# Mutating a minibinder against a NIPSNAP domain

The target was a NIPSNAP domain-containing protein from Burkholderiales.

Target sequence: MIIDQRTYTIPTGLLRDFLSLYATEGRAVQIEHLGPCHGYYTTEVGELNQVVHLWAYEDMADREARRNALEADPRWLAYRRKAAAAGHVIRQSNALLKQVDFDVFTSE

Starting binder sequence: GESVPEFSRRALREVLEAPNLSDAEATLRYEVRRYLEKRAAAGRAGEGDPELERAAVRIKREMIEWYRARQ

Predicted complex (target, then binder):
């Protein structure tokens, strides 16, 4: 299992508008293709006006297939155009994480 | 009445075609899509696979519960 940790930076003052549009027009479509979100957060301390959200995949091939299906969905494309027109996301980055299996370290 | 296979196909179609998506409905659609993809990838080798059979039973139960909640 891999985790795609995604970070979006949103202009000051637009965080609520971003979350409202995402919640009403994007989120359900994203869940339909990617499955339940493993967590969706705002930053409380540090670099403000960010969201951090995590999505689980079986492997890199699964991630590619699920994301390609999402990015081909007209409902997702329509949401993305609205978000882009509103300037909701000015930067994004990700980190692909592997789950730690502690049993490997304690079975000796 | 409606046979079990006919009900399952009808319930699946209604899940996939529902216009309003709660998180629960979106998740059910995801699980249905994942199951169908794994079944197709397994092909004939997937016949009698205990993991695929358990998934099929769970998804069928969830579709029935979703459908009944809408009655």
């Amino acid at each position: 299992m891999i985790i795609d940790q995604r970070t979006y930076t949103i202009p000051t003052g637009l965080l609520r508008d971003f979350l409202s549009l995402y919640a009403t027009e994007g989120r359900a479509v994203q869940i339909e293709h990617l499955g339940p979100c493993h967590g969706y957060y705002t930053t409380e301390v540090g670099e403000l006006n960010q969201v951090v959200h995590l999505w689980a995949y079986e492997d890199m091939a699964d991630r590619e297939a699920r994301r390609n299906a999402l990015e081909a969905d007209p409902r997702w494309l329509a949401y993305r155009r609205k978000a882009a027109a509103a300037g909701h996301v000015i930067r994004q980055s990700n980190a692909l994480l592997k789950q730690v299996d502690f049993d490997v370290f304690t079975s000796e | 009445g409606e046979s079990v296979p006919e009900f399952s196909r009808r319930a699946l179609r209604e899940v996939l075609e529902a216009p309003n998506l709660s998180d629960a409905e979106a998740t059910l659609r995801y699980e249905v899509r994942r199951y169908l993809e794994k079944r197709a990838a397994a092909g004939r080798a997937g016949e009698g696979d205990p993991e695929l059979e358990r998934a099929a039973v769970r998804i069928k139960r969830e579709m029935i519960e979703w459908y009944r909640a809408r009655q």

Every structure and binding outcome described here came from computation rather than experiment.

## 1. R33E

When R33E was made, the binder was predicted to bind the target worse. In the parent sequence, R33 on helix 2 lay against target E32 and formed a salt bridge with it. The mutant could not be placed reliably on the target. Glutamate probably turned an attraction between opposite charges into repulsion between two acids, and R33 was retained.

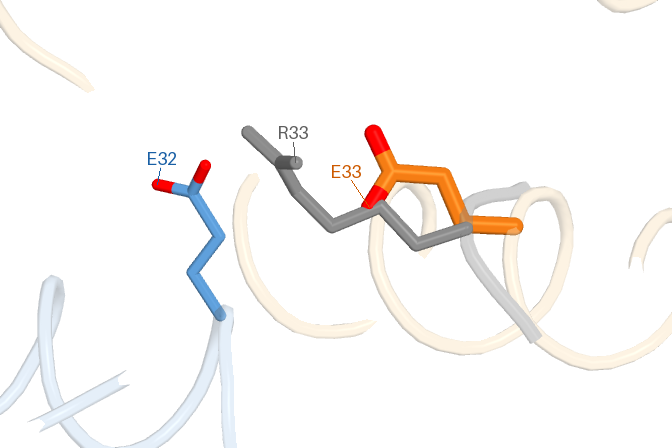
R33E near target E32, with the old side chain in gray, the new one in orange and the target residue in blue. Only one of the repeated predictions is pictured each time, with dashes for its possible hydrogen bonds; the text follows the consensus of the predictions, so the two can differ.

## 2. S22E

Once S22E was introduced, the binder was predicted to bind far more tightly. S22, on helix 2, had made no consistent contact, whereas the longer glutamate reached target A28. Its methylene groups may have extended the packing surface, although this contact alone hardly explained so large a gain, and no new salt bridge appeared. This mutant became the parent sequence.

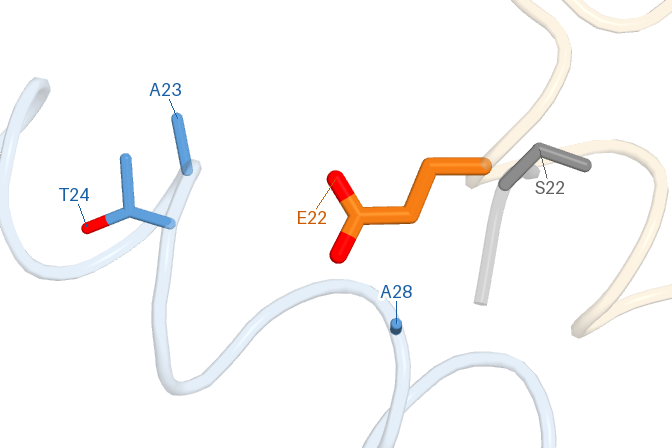
S22E with target A23, T24 and A28.

## 3. D23K

In the D23K mutant, predicted recognition of the target was far poorer than in the parent sequence. D23, on helix 2, had formed a salt bridge with target R27 and touched target I31. With lysine, no dependable bound arrangement emerged, plausibly because a positive side chain now faced a positive arginine. The aspartate stayed.

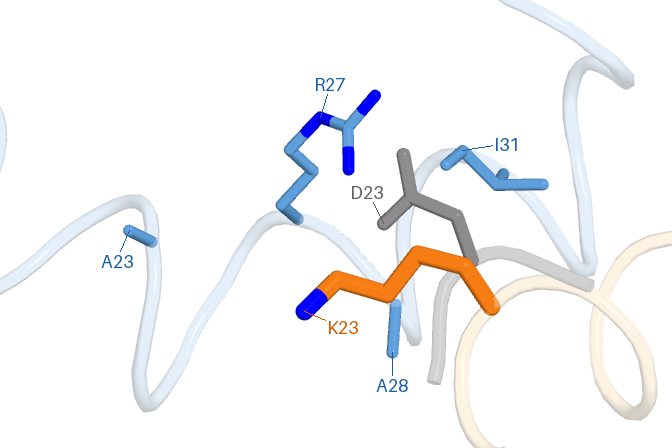
D23K with target A23, R27, A28 and I31.

## 4. E14R

Incorporating E14R reduced predicted affinity, and the mutation was dropped. Position 14 lay on binder helix 1, where neither glutamate nor arginine made a persistent contact with the target. The contacts therefore did not explain the cost of this charge reversal.

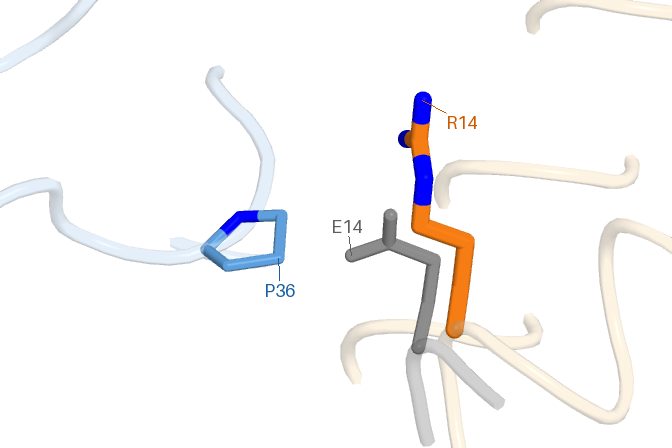
E14R with target P36.

## 5. R29W/Y30Q

With R29W/Y30Q, the binder was expected to bind much worse. On helix 2, R29 had paired with target E32, while Y30 had covered the target stretch from E32 to P36 and hydrogen-bonded to target R66. The mutant had no reliable placement and was discarded. Losing either the charge or the broad aromatic ring could have been responsible.

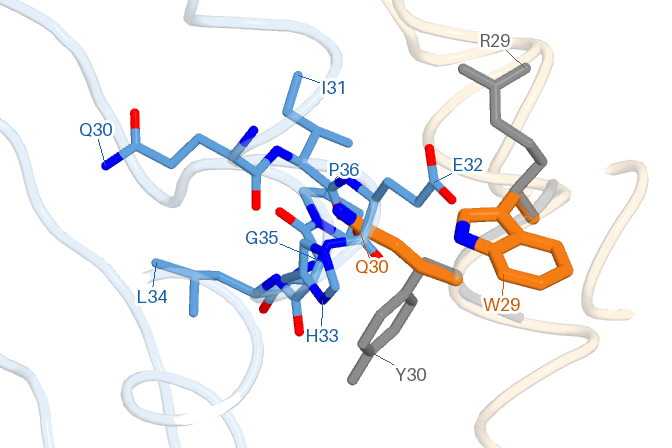
R29W/Y30Q laid onto the parent sequence's pose, beside target residues Q30 through P36.

## 6. E22L/A26M

Once E22L/A26M was in place, the modelled binder held the target far more loosely. Both original helix 2 residues had touched target A28, and A26 had also met target I31. No trustworthy complex was obtained. Methionine may have crowded a space suited to alanine, but its effect could not be separated from the loss of E22. Neither mutation was kept.

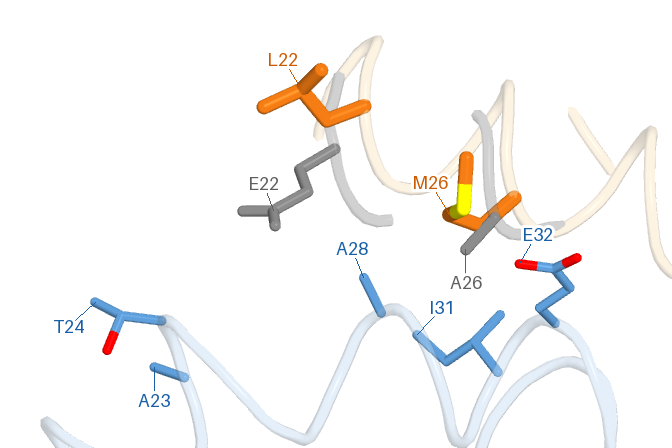
E22L/A26M with target A23, T24, A28, I31 and E32.

## 7. A26Q/T27L

In the A26Q/T27L mutant, computed recognition was much poorer than in the parent sequence, which was retained. Binder A26 had rested against target A28 and I31, and its neighbor T27 against target P36. The mutant's position on the target was uncertain. Both side chains had grown, so this result alone could not show whether either had caused crowding.

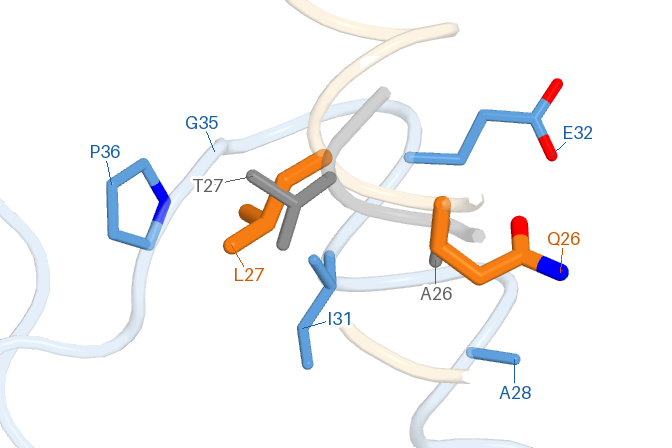
A26Q/T27L with target A28, I31, E32, G35 and P36.

## 8. T27L

Incorporating T27L alone left predicted affinity about the same. Leucine preserved threonine's contact with target P36 and also reached target I31 and G35. This largely nonpolar patch accepted a larger hydrophobic side chain without a clear benefit, so the parent sequence kept T27. That tolerance pointed to A26Q as the likely problem in the preceding mutant.

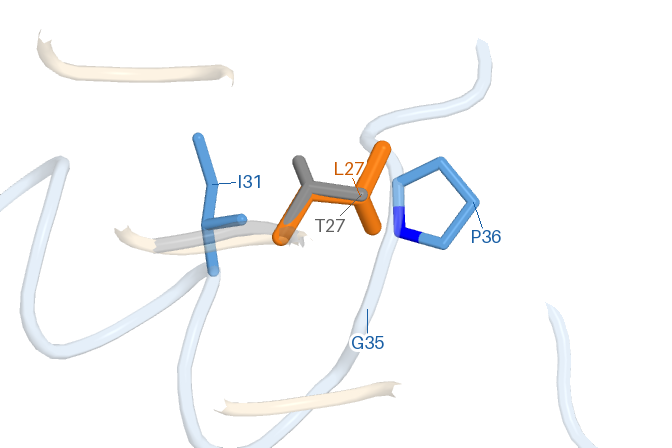
T27L with target I31, G35 and P36.

## 9. A26L

When A26L was made, the binder was predicted to bind far worse. Leucine still touched target A28 and I31 and now reached target E32. Elsewhere, however, binder D23 lost its contact with target I31, and binder R33 lost its salt bridge to target E32. The extra bulk probably shifted how helix 2 sat against the target helix. Alanine was retained.

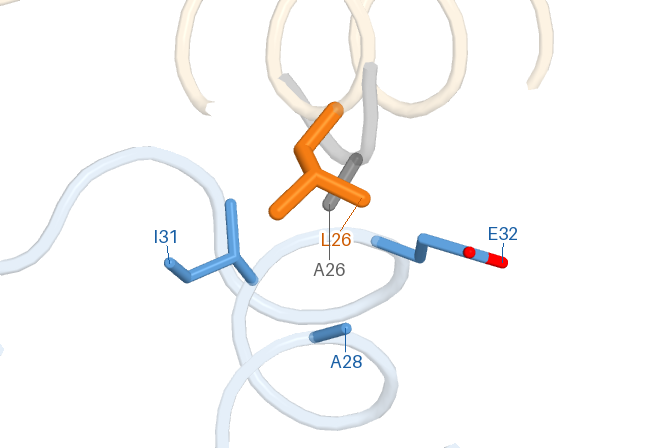
A26L with target A28, I31 and E32.

## 10. D23Q

Once D23Q was introduced, the binder was expected to bind much more loosely. Glutamine still lay against target R27 and I31, but a hydrogen bond replaced the salt bridge to that arginine. Together with D23K, this suggested that the negative charge mattered and that a neutral polar group was a poor substitute. The mutation was set aside.

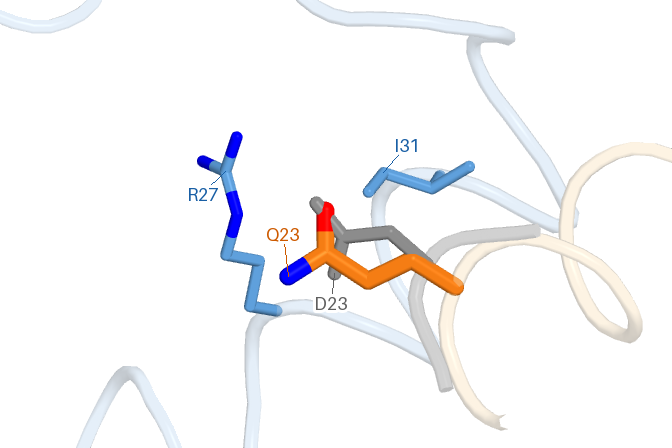
D23Q with target R27 and I31.

## 11. R33Y

In the R33Y mutant, modelled recognition was far poorer than in the parent sequence. Tyrosine rested against target E32 but could not reproduce arginine's salt bridge. As with R33E, the result suggested that this site favored a long, positive hydrogen-bond donor, and R33 remained.

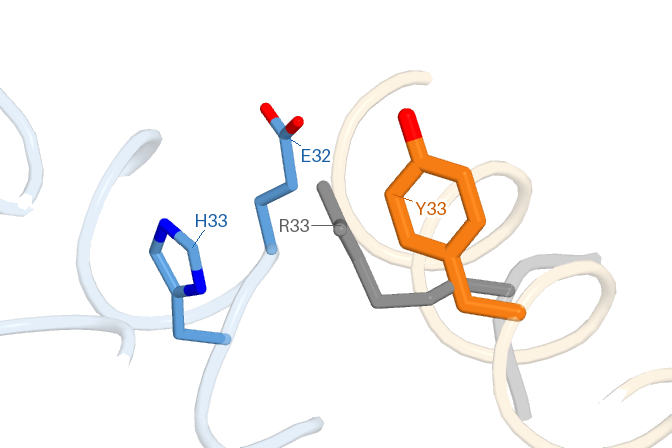
R33Y with target E32 and H33.

## 12. A26G

Incorporating A26G sharply reduced predicted affinity. Alanine's methyl group had nestled against target A28 and I31, whereas glycine only grazed those residues and target E32. Glycine also tends to destabilize helices. Since leucine had fared badly too, binder position 26 appeared to need a small side chain that still filled the gap, and it stayed alanine.

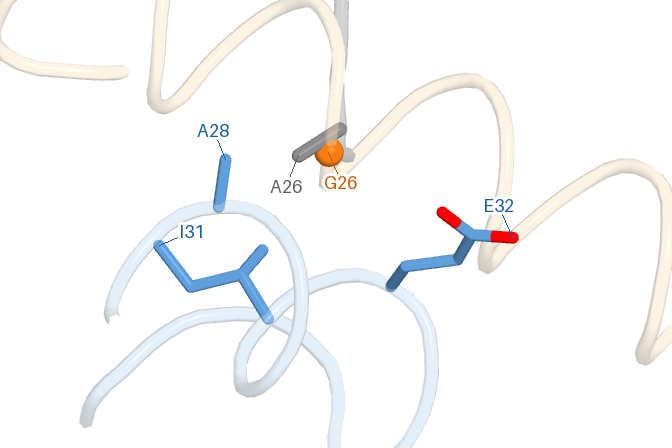
A26G with target A28, I31 and E32.

## 13. E6A

With E6A, the binder was predicted to bind about equally well. Neither residue at this helix 1 position engaged the target consistently, so removing the acid apparently took nothing from the interface. The parent sequence was unchanged.

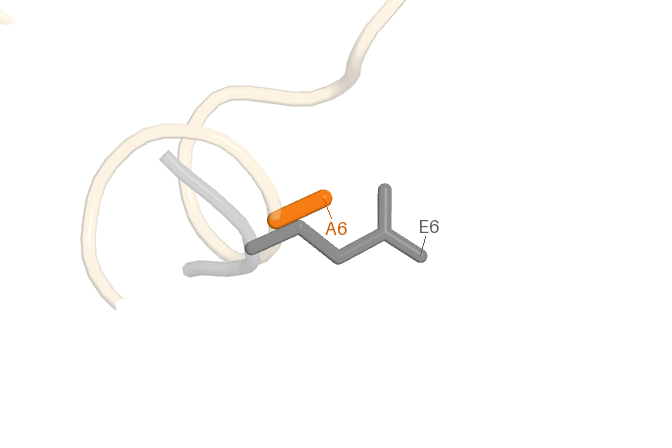
E6A, with no target residue close enough to be drawn.

## 14. R29H/Y30S

Once R29H/Y30S was in place, computed binding was far looser, and no convincing bound arrangement was found. Histidine, shorter and mostly neutral, was unlikely to replace the salt bridge from binder R29 to target E32. Serine was too small to cover the target surface beneath binder Y30. Their separate contributions remained unknown, and both mutations were dropped.

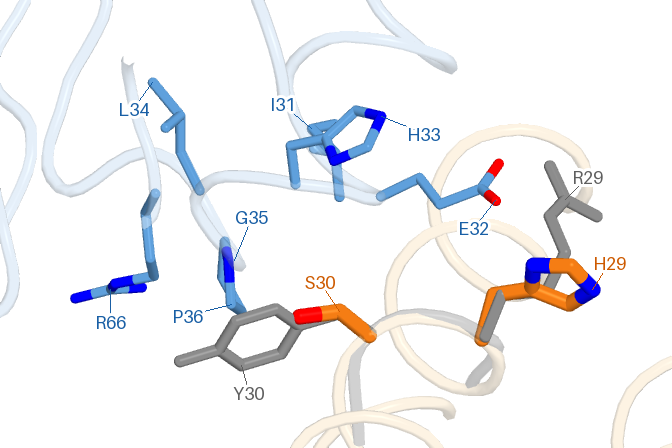
R29H/Y30S laid onto the parent sequence's pose, beside target I31 through P36 and R66.

## 15. D23Q/R34W

In the D23Q/R34W mutant, predicted recognition was much poorer than in the parent sequence, and the binder's placement was unresolved. Binder D23 had paired with target R27, and R34, also on helix 2, with target E58 and D62. Neutral replacements could form none of these salt bridges. Because D23Q was already very damaging alone, the cost of R34W could not be judged. Neither was kept.

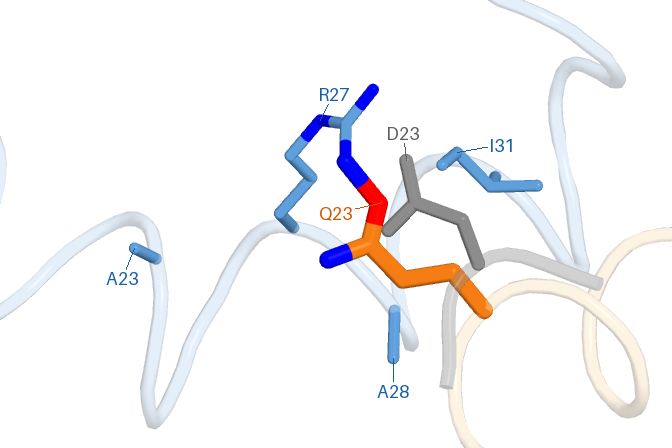
The D23Q mutation with target A23, R27, A28 and I31.

## 16. D23W/K38R

Incorporating D23W/K38R lowered computed affinity. Tryptophan lost the salt bridge to target R27 but spread across target A23, R27, A28 and I31. Further along helix 2, R38 preserved lysine's salt bridge to target E58. The ring's packing may have partly offset the missing charge, since the loss was milder than with D23Q, although K38R could also have contributed. The parent sequence stood.

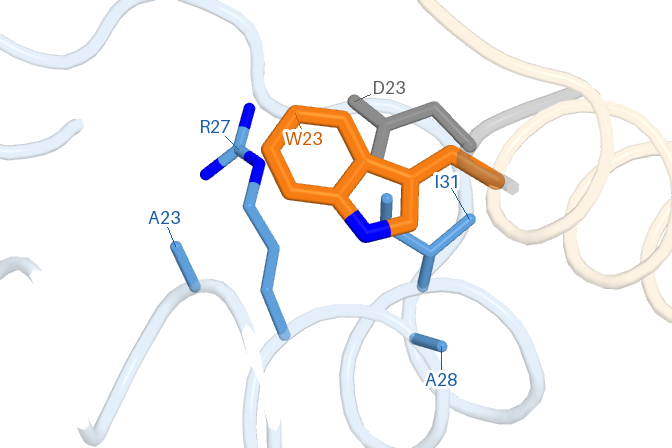
The D23W mutation with target A23, R27, A28 and I31.

## 17. A18E/T27L

When A18E/T27L was made, the binder was predicted to bind better. A18, in a binder loop, had made no lasting contact, whereas E18 joined binder D23 in pairing with target R27. L27 again extended threonine's contact with target P36 to I31 and G35. Since T27L alone had changed little, the new salt bridge was the likelier source of the gain, though A18E was never tested alone.

Binder R33 lost its salt bridge to target E32 but hydrogen-bonded to the backbone of target E32 and H33, so that bridge appeared dispensable here. Both mutations were carried forward.

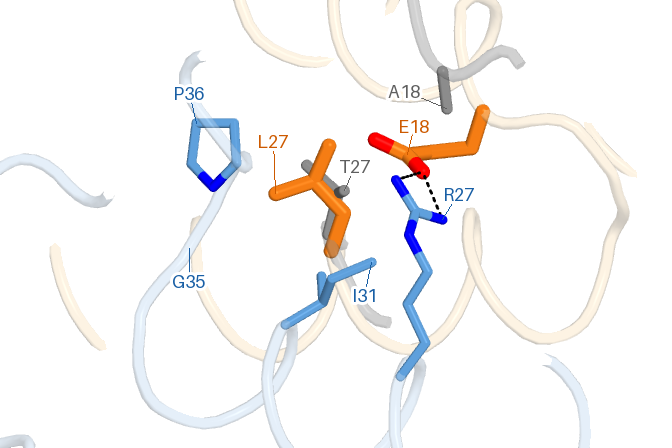
A18E/T27L with target R27, I31, G35 and P36.

## What the predictions favored

The best design overall carried A18E/S22E/T27L. It had a confidently modelled interface and was predicted to bind far better than the starting binder.

Final sequence: GESVPEFSRRALREVLEEPNLEDAEALLRYEVRRYLEKRAAAGRAGEGDPELERAAVRIKREMIEWYRARQ

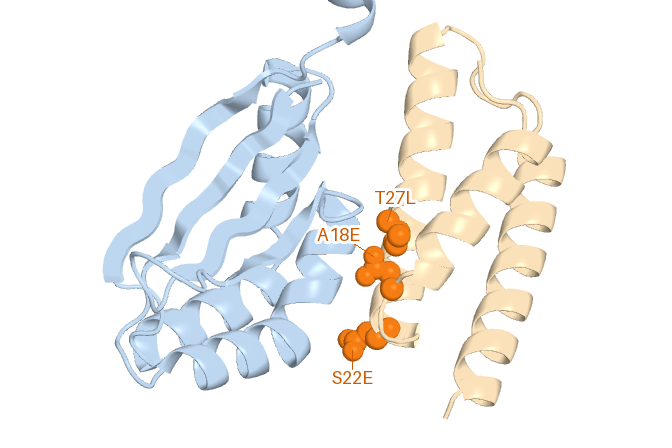
The whole final complex, with the target in pale blue, the binder in pale orange and the side chains that differed from the start as orange spheres.

Binder helix 2 carried most of the interface. At its center, the predictions favored alanine at position 26, against target A28 and I31. Position 27 accepted threonine or leucine, and the aromatic Y30 covered target E32 through P36.

Around this center, they favored acids at binder positions 18 and 23, facing target R27, and glutamate at 22, against target A28. Basic side chains met the target's acidic regions: binder R29 and R33 beside target E32, binder R34 beside target E58 and D62, and binder K38 beside target E58. Binder positions 29, 30, 34 and 38 were changed only in pairs of mutations, so their individual requirements were less certain.

The predictions argued against enlarging or shrinking binder A26, removing or reversing the charge of D23 or R33, replacing R29 and Y30 together, and introducing E14R. They favored side chains matched to the target in size and charge over those that merely touched more of it.